The target is the Rho-binding antiterminator from an Ignavibacteriota bacterium, possibly just one domain of it: MKYNPISCSLYDRIESLAVQKRNLEILFFDNDNNELKLTGFIENIFSSKGAEYIKFSNQNIRLDLIKSISEFEG

The starting binder is an antibody Fv: VH: QVQLQQWGAGLLKPSETLSLTCAVYGGSVSGVTWSWIRQPPGKGLEWIGEITPSRGTYYNPSLKSRVTISVDTSKNQFSLKLSSVTAADTAVYYCARLGDLDSDFNIANWGQGTLVTVSS VL: DVVMTQSPLSLPVTPGEPASISCRSSQSLVDDDGDNYLDWYLQKPGQSPQLLIYLASKRFSGVPDRFSGSGSGTDFTLKISRVEAEDVGVYYCMQDIQSPITFGQGTKVEIK

Here is the predicted structure of the unmutated complex.
Amino acid sequence: MKYNPISCSLYDRIESLAVQKRNLEILFFDNDNNELKLTGFIENIFSSKGAEYIKFSNQNIRLDLIKSISEFEG
Amino acid sequence: QVQLQQWGAGLLKPSETLSLTCAVYGGSVSGVTWSWIRQPPGKGLEWIGEITPSRGTYYNPSLKSRVTISVDTSKNQFSLKLSSVTAADTAVYYCARLGDLDSDFNIANWGQGTLVTVSS
Amino acid sequence: DVVMTQSPLSLPVTPGEPASISCRSSQSLVDDDGDNYLDWYLQKPGQSPQLLIYLASKRFSGVPDRFSGSGSGTDFTLKISRVEAEDVGVYYCMQDIQSPITFGQGTKVEIK
Repeated sequence: MKYNPISCSLYDRIESLAVQKRNLEILFFDNDNNELKLTGFIENIFSSKGAEYIKFSNQNIRLDLIKSISEFEG
Repeated sequence: QVQLQQWGAGLLKPSETLSLTCAVYGGSVSGVTWSWIRQPPGKGLEWIGEITPSRGTYYNPSLKSRVTISVDTSKNQFSLKLSSVTAADTAVYYCARLGDLDSDFNIANWGQGTLVTVSS
Repeated sequence: DVVMTQSPLSLPVTPGEPASISCRSSQSLVDDDGDNYLDWYLQKPGQSPQLLIYLASKRFSGVPDRFSGSGSGTDFTLKISRVEAEDVGVYYCMQDIQSPITFGQGTKVEIK
């Protein structure tokens, strides 16, 4: 599935959350279009062939497949 | 057909900041991932980093704290700054078009190269 | 980092003869779709690098058909079926499956 770059403002938010190591709940789609939910913190932000990813809860999530990002106490 | 033309100061003293600019002709700077690559004299190629359409920046870990790549959409240009240079940073620097997401990712367009010499 | 290792590093050739350059990666260059993200570049004396082959085997527009790429996973080969004088220069393989993007050390092809 072709990568659609996210907005600059959303990228800045993701980068800020990663630097601050915030506890997050991320809702996203996998390659089979299944909706998944994970909790944790963003371990890394990286690129591969122009697509952009976060490493989150031991998984690589492509930024354009993220449906929502919520902070939580816990 | 996209063409890249680059410029900047070619002679630096240690601890100065390297600053290079690349102008994009025949296409928009938006929507494309842009890159800088360097080559010390007589040696191989080293990727410095890239900037994506989201304006995400991704840098070689060997240079990460010293590198800034940015885009100026109003001038249709992108740039490289490399702080705190030493003699080890003497190289030919190339700007490059890494690709957009509608095409294969390869480097078909390279700037002409700029030799930057850092005096000892 | 993905380490790219080329052999040979120096390749003297006779015009009209075939040439072969090997590139090995420390990790697989295959993506989830089965594509091998390995490019070949030629840097002629005094010039910027130019793209020859991408996705391991696809010839870039305008590149003569005497150039061909093959291989998969971690082992890749660039072949020149009949070397011409204009083919002299340094050949680099490059991976872009993951950052940092890395190049092989280069193979200098020269006429003997």

The site combines the target's N-terminal stretch, from K2 to Y11, with the strands and loop from I45 to E52. Binder residues carry a VH or VL prefix and are numbered sequentially along each chain, without an antibody numbering scheme.

In CDR-H2, VH T52, VH S54 and VH Y58 hydrogen bond to target E52, and VH E50 to target S47, while VH P53 and VH R55 rest on target P5 and C8 respectively. CDR-H3 reaches both segments of the site. VL D31, VL Y37 and VL I97 gather around target K49.

All structures and binding outcomes here are computed predictions, and none has been measured. Each trial modifies the best design so far, called the reference.

Trial 1 is VH S54Q. The serine hydrogen bonds to target E52 and the backbone of target I6, and lies against target I6 and Y11. The likely effect is much weaker predicted binding. The variant has no reliable pose, but glutamine is plausibly too long to bond where the small hydroxyl does. Serine stays.

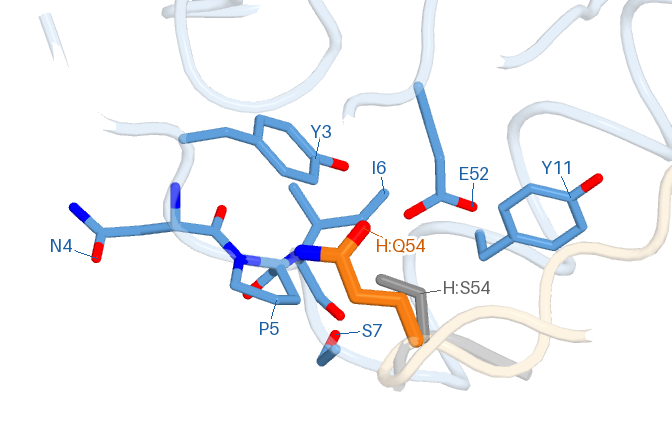
VH S54Q, with the old side chain gray, the new one orange, and target residues including I6, Y11 and E52 blue. These views use one predicted model apiece and draw its polar contacts as dashes; some don't hold up in repeat predictions, and the text doesn't count them.

Trial 2 is VL S99I, at a CDR-L3 serine that only grazes target F46 and S47. For this change, predicted binding worsens. The new contacts are uncertain, though a branched hydrophobic group may crowd this edge of the interface. The change is dropped.

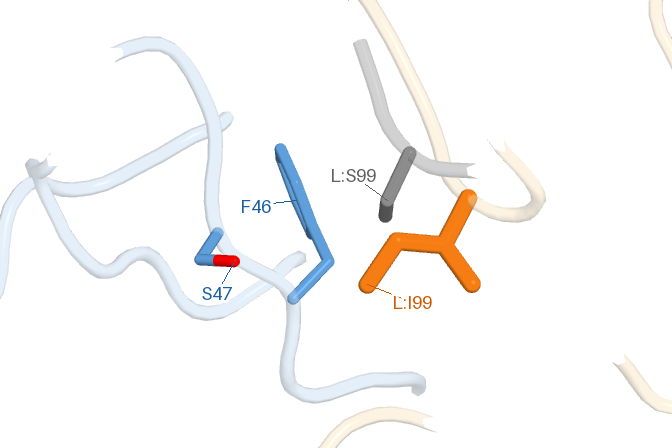
VL S99I beside target F46 and S47.

Trial 3, VH D102Q, replaces a CDR-H3 aspartate that forms a salt bridge with target K2. Our calculations indicate that it favors complex formation. Glutamine only brushes that lysine, so the contacts do not explain the gain, although an exposed salt bridge often barely repays the cost of displacing water. This variant becomes the reference.

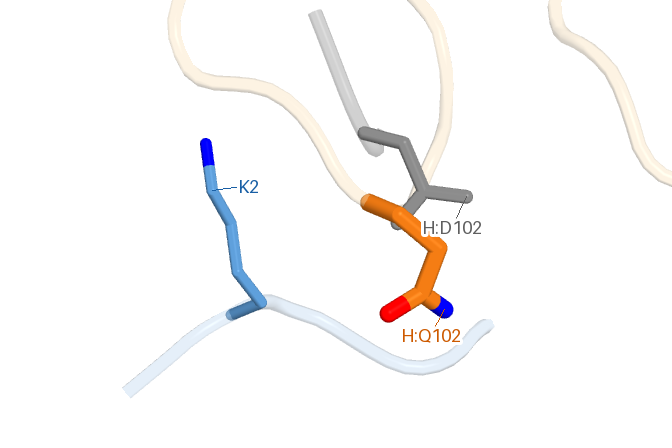
VH D102Q beside target K2.

Trial 4 is VH Y58W + VL Y37R. VH Y58 hydrogen bonds to target Y11 and E52 and covers target I45, F46, S47 and E52, while VL Y37 leans on target K49. Binding is expected to get much weaker, and the model cannot place the variant with confidence. The indole may be too large, and arginine may repel the lysine, but their effects cannot be separated. Both tyrosines stay.

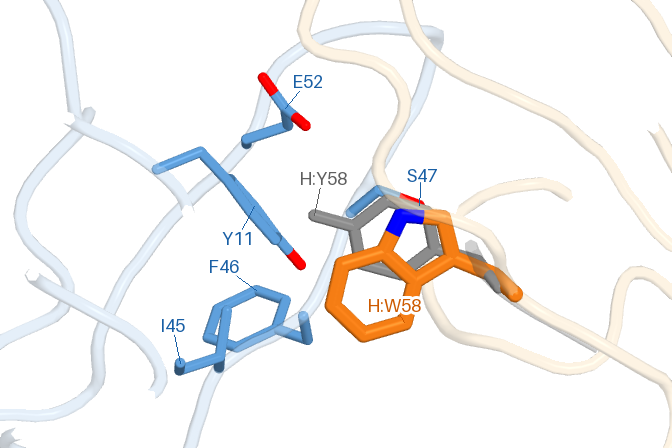
VH Y58W with target Y11, I45, F46, S47 and E52.

Trial 5 is VH S103D + VH F105S, both in CDR-H3. In the reference, VH S103 skims target K2, and VH F105 no longer holds a steady target contact. With this pair, predicted binding improves. VH S105 settles against target K49, while VH D103 has no lasting partner. Shedding an idle aromatic ring or adding negative charge near the target's lysines could each help. Both changes are carried forward.

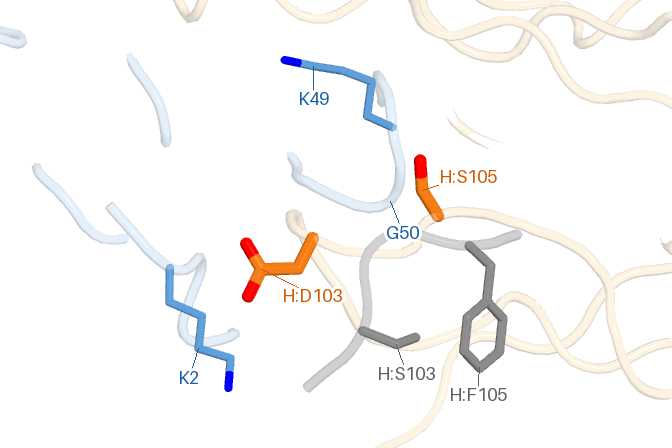
VH S103D + VH F105S with target K2, K49 and G50.

Trial 6 is VH Y58S + VL Y37G, replacing the ring that spans target Y11, I45 to S47 and E52, and the ring beside target K49. The calculations indicate that this strongly disfavors the complex. No dependable pose emerges. Lost aromatic packing is a reasonable guess, at either position or both, and the reference is unchanged.

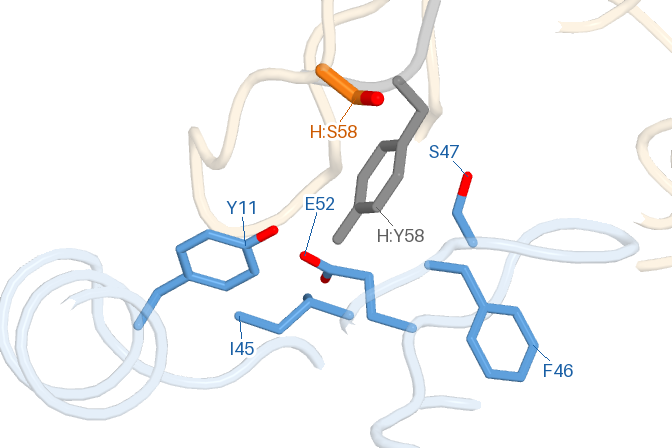
VH Y58S with target Y11, I45, F46, S47 and E52.

Trial 7 is VH S54G + VL I97V. The serine bonds to target I6 and E52. The isoleucine lies against target K49 and bonds through its backbone to target S48. The predicted effect is far weaker binding, with no trustworthy geometry to inspect. Each change trims a contacting side chain, so either could be responsible. Neither is kept.

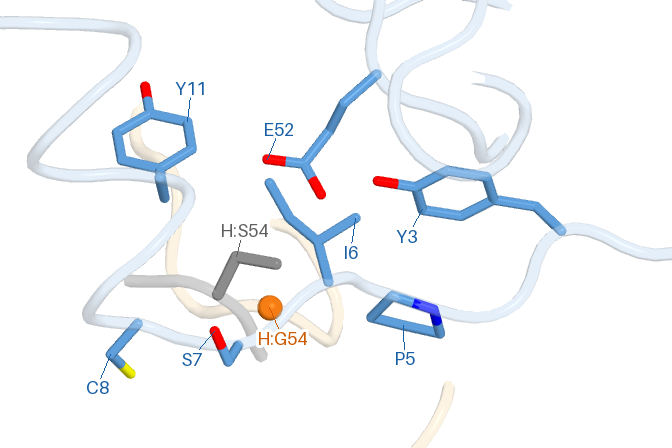
VH S54G among target residues including I6, Y11 and E52.

Trial 8 is VH P53W + VH Q102W. The proline sits on target P5, and the glutamine now rests against target K2. Here modelled binding worsens sharply, and the binder's placement is unresolved. Two indoles may be more than the target's N-terminal stretch can accommodate, and losing proline could also reshape CDR-H2. The pair is discarded.

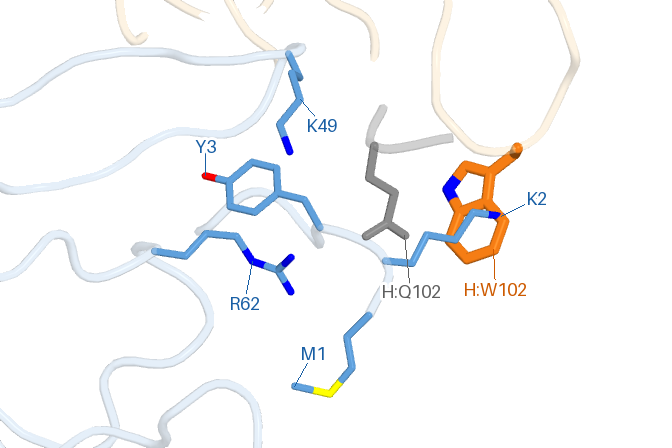
VH Q102W with target M1, K2, Y3, K49 and R62.

Trial 9 is VH Q102Y alone, at that same glutamine against target K2. By our calculations, complex formation is strongly disfavored. There is no reliable pose, but the result suggests that this position tolerates large aromatics poorly, which would also fit trial 8. Glutamine remains.

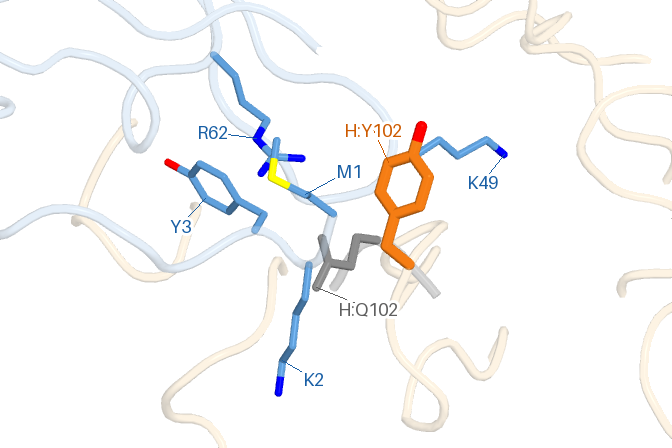
VH Q102Y with target M1, K2, Y3, K49 and R62.

Trial 10 is VH S54E + VH L101I. The serine bonds to target I6 and E52, and the leucine currently touches target P5 and G50. The expected result is much weaker binding, and the new contacts cannot be established. Glutamate would bring extra length and a like charge toward target E52, although the altered branching at VH 101 may also matter. Both changes are dropped.

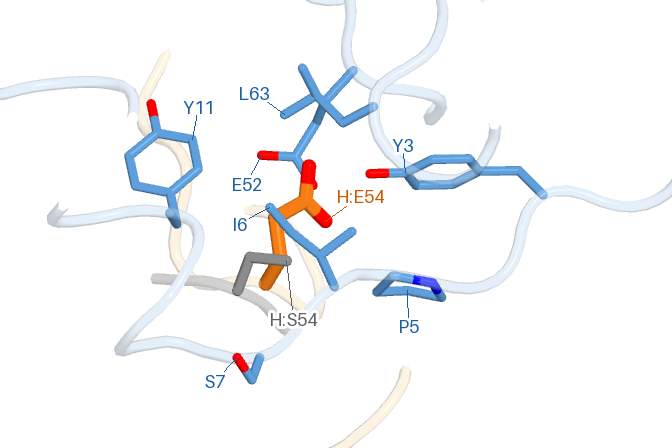
VH S54E among target residues including I6, Y11 and E52.

Trial 11 is VL V30L + VL I101R, in CDR-L1 and CDR-L3. Neither original residue touches the target consistently. For this combination, computed binding improves. The new side chains also lack steady target contacts, but others appear: VH Y58 packs against target Y11, VH D103 forms a salt bridge with target K2, and VL D96 hydrogen bonds to the backbone of target K49. One or both changes may act indirectly by adjusting the loops. Both enter the reference.

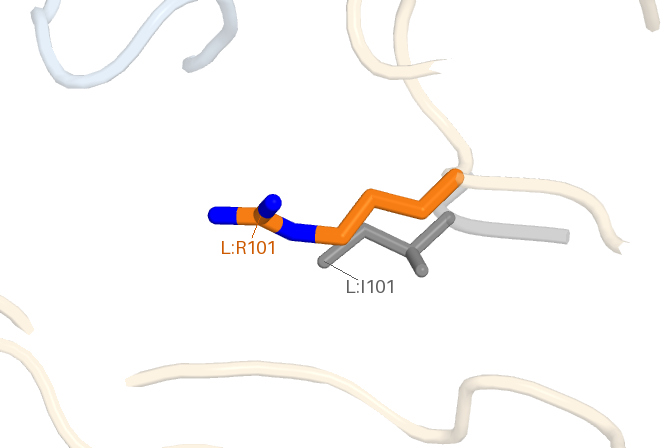
VL I101R, with no target residue near enough to be drawn.

Trial 12 is VH L98I, at a leucine near the base of CDR-H3 with no persistent target contact. The calculations indicate that it favors the complex. Isoleucine does not engage the target either, but the salt bridge to target K2 passes from VH D103 to VH D104. VH S105 also regains its contact with target K49, and VL D96 meets target S48. Branching closer to the backbone may shift how the loop sits. The change is kept.

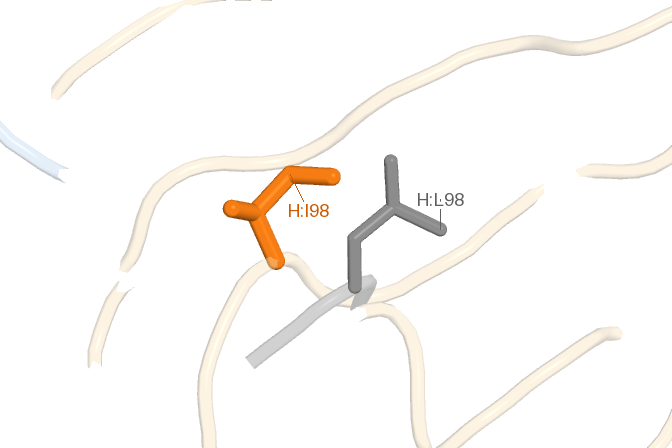
VH L98I, with no target residue within drawing distance.

Trial 13 is VL I97L. The isoleucine flanks target K49, and its backbone bonds to target S48. The likely effect is a large loss of predicted binding. Leucine preserves both interactions, and only the packing of VL D96 against target S48 disappears. Exact side-chain shape may matter, but the contacts hardly account for so large a drop. Isoleucine stays.

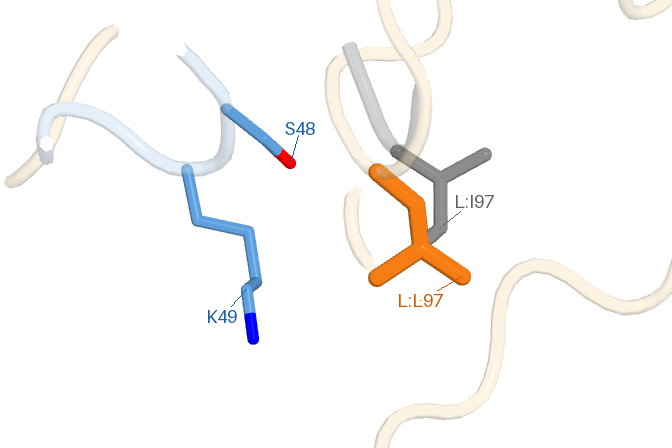
VL I97L beside target S48 and K49.

Trial 14 is VL D96K. The aspartate rests on target S48 and bonds to the backbone of target K49 through both its side chain and its own backbone. With this charge reversal, predicted binding worsens greatly. Lysine retains only the backbone-to-backbone bond. VL S99 gains a backbone bond with target S47, but VH D104 loses target K2 and VH S105 loses target K49. Lysine cannot replace a hydrogen bond acceptor, and its charge is probably unwelcome near target K49. The reference stands.

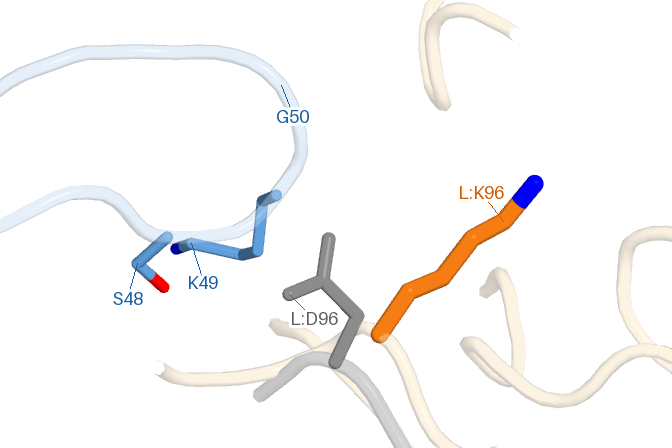
VL D96K with target S48, K49 and G50.

Trial 15 is VH Y58R + VL Q98G. The tyrosine bonds to target Y11 and E52 and spreads over target I45 to S47, whereas the glutamine just reaches target S48. Our calculations strongly disfavor this complex and give no clear pose. Losing the ring is the obvious suspect, but glycine might also loosen CDR-L3. Neither change is retained.

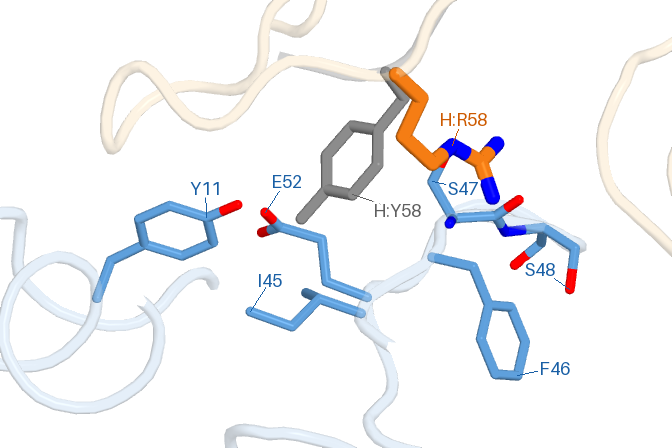
VH Y58R with target Y11, I45 to S48 and E52.

Trial 16 is VH T57W, at a CDR-H2 threonine in glancing contact with target Y11. Binding is expected to get weaker. Tryptophan makes the same marginal contact, so its bulk apparently buys nothing, and the contacts leave the loss unexplained. Threonine stays.

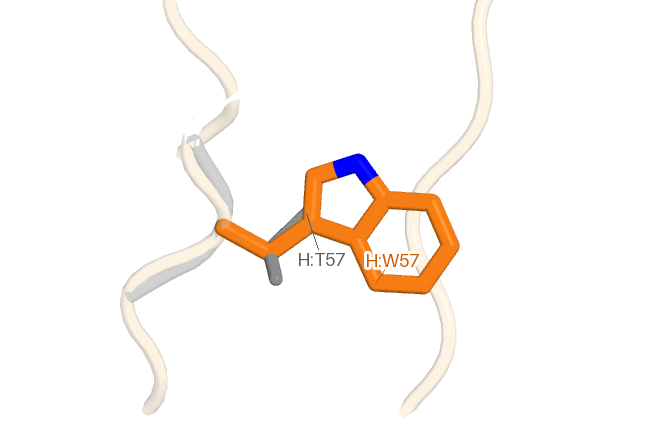
VH T57W, with no target residue close enough to appear.

Trial 17 is VH S54G + VL S99A. VH S54 bonds to target I6 and E52, while VL S99 lightly touches target S47 and S48. For this pair, modelled binding worsens markedly. Glycine lacks the serine's hydrogen bonds and only skims target I6, S7, C8 and Y11, and VH Y58 stops packing against target Y11. Alanine remains peripheral, near target F46 to S48. The missing VH hydroxyl is the likelier cause, consistent with trial 7, though neither trial isolates it. The pair is dropped.

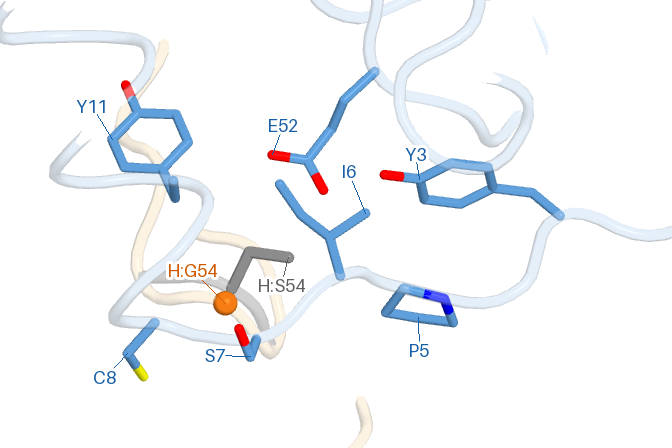
VH S54G among target residues including I6, S7, C8, Y11 and E52.

Trial 18 is VH Y58F, at the tyrosine that hydrogen bonds to target Y11 and E52 and packs across the strand from target I45 to S47. The calculations indicate that it disfavors complex formation. Phenylalanine keeps all the packing partners but loses the hydrogen bonds, suggesting that the hydroxyl contributes beyond what the ring provides. Tyrosine stays.

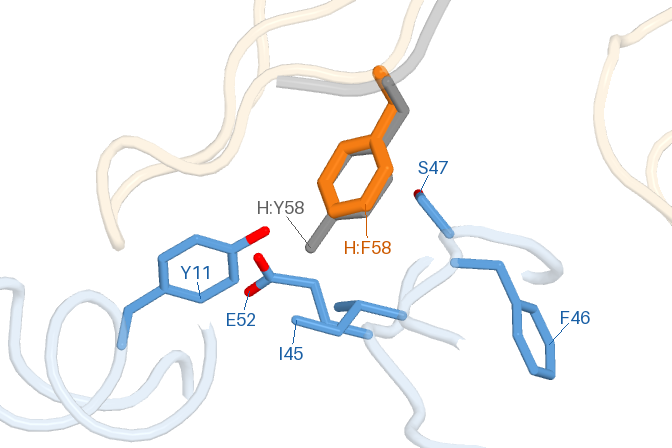
VH Y58F with target Y11, I45, F46, S47 and E52.

The best design overall comes from trial 12 and carries VH L98I + VH D102Q + VH S103D + VH F105S + VL V30L + VL I101R. It is predicted to bind far better than the start, and its interface is modelled with confidence.

Its sequence is: VH: QVQLQQWGAGLLKPSETLSLTCAVYGGSVSGVTWSWIRQPPGKGLEWIGEITPSRGTYYNPSLKSRVTISVDTSKNQFSLKLSSVTAADTAVYYCARIGDLQDDSNIANWGQGTLVTVSS VL: DVVMTQSPLSLPVTPGEPASISCRSSQSLLDDDGDNYLDWYLQKPGQSPQLLIYLASKRFSGVPDRFSGSGSGTDFTLKISRVEAEDVGVYYCMQDIQSPRTFGQGTKVEIK

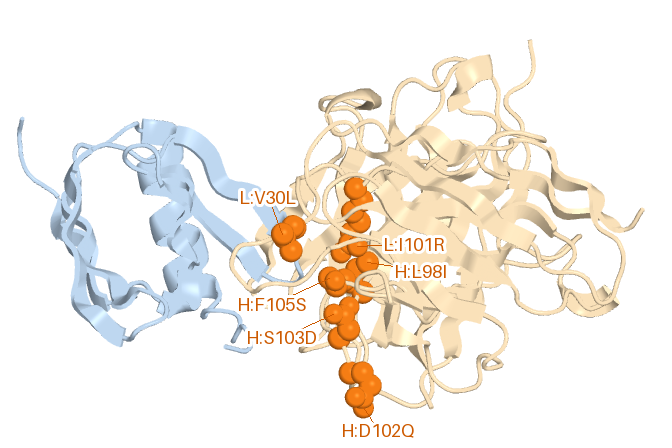
The whole final complex, with the target pale blue, the binder pale orange, and side chains that differ from the start as orange spheres.

Against this target, the predictions favor preserving the CDR-H2 network around target E52. That means a small hydroxyl side chain at VH 54 and tyrosine at VH 58, supplying both ring and hydroxyl. VH E50, VH T52, VH P53 and VH R55 complete that surface, though none is tested alone.

Around target S48 and K49, they favor aspartate at VL 96 and isoleucine at VL 97, where even leucine fares badly. VL Y37 and VH S105 flank the lysine, and VL D31 pairs with its charge. Target K2 finds an acidic partner in VH D104, with glutamine preferred over aspartate or tyrosine at VH 102.

The predicted gains come from CDR-H3 and from VL positions with no steady target contact, often apparently by indirect means. The predictions argue against resizing VH S54, replacing VH Y58, putting a positive charge at VL 96, or adding hydrophobic bulk at VH 57, VH 102 or VL 99.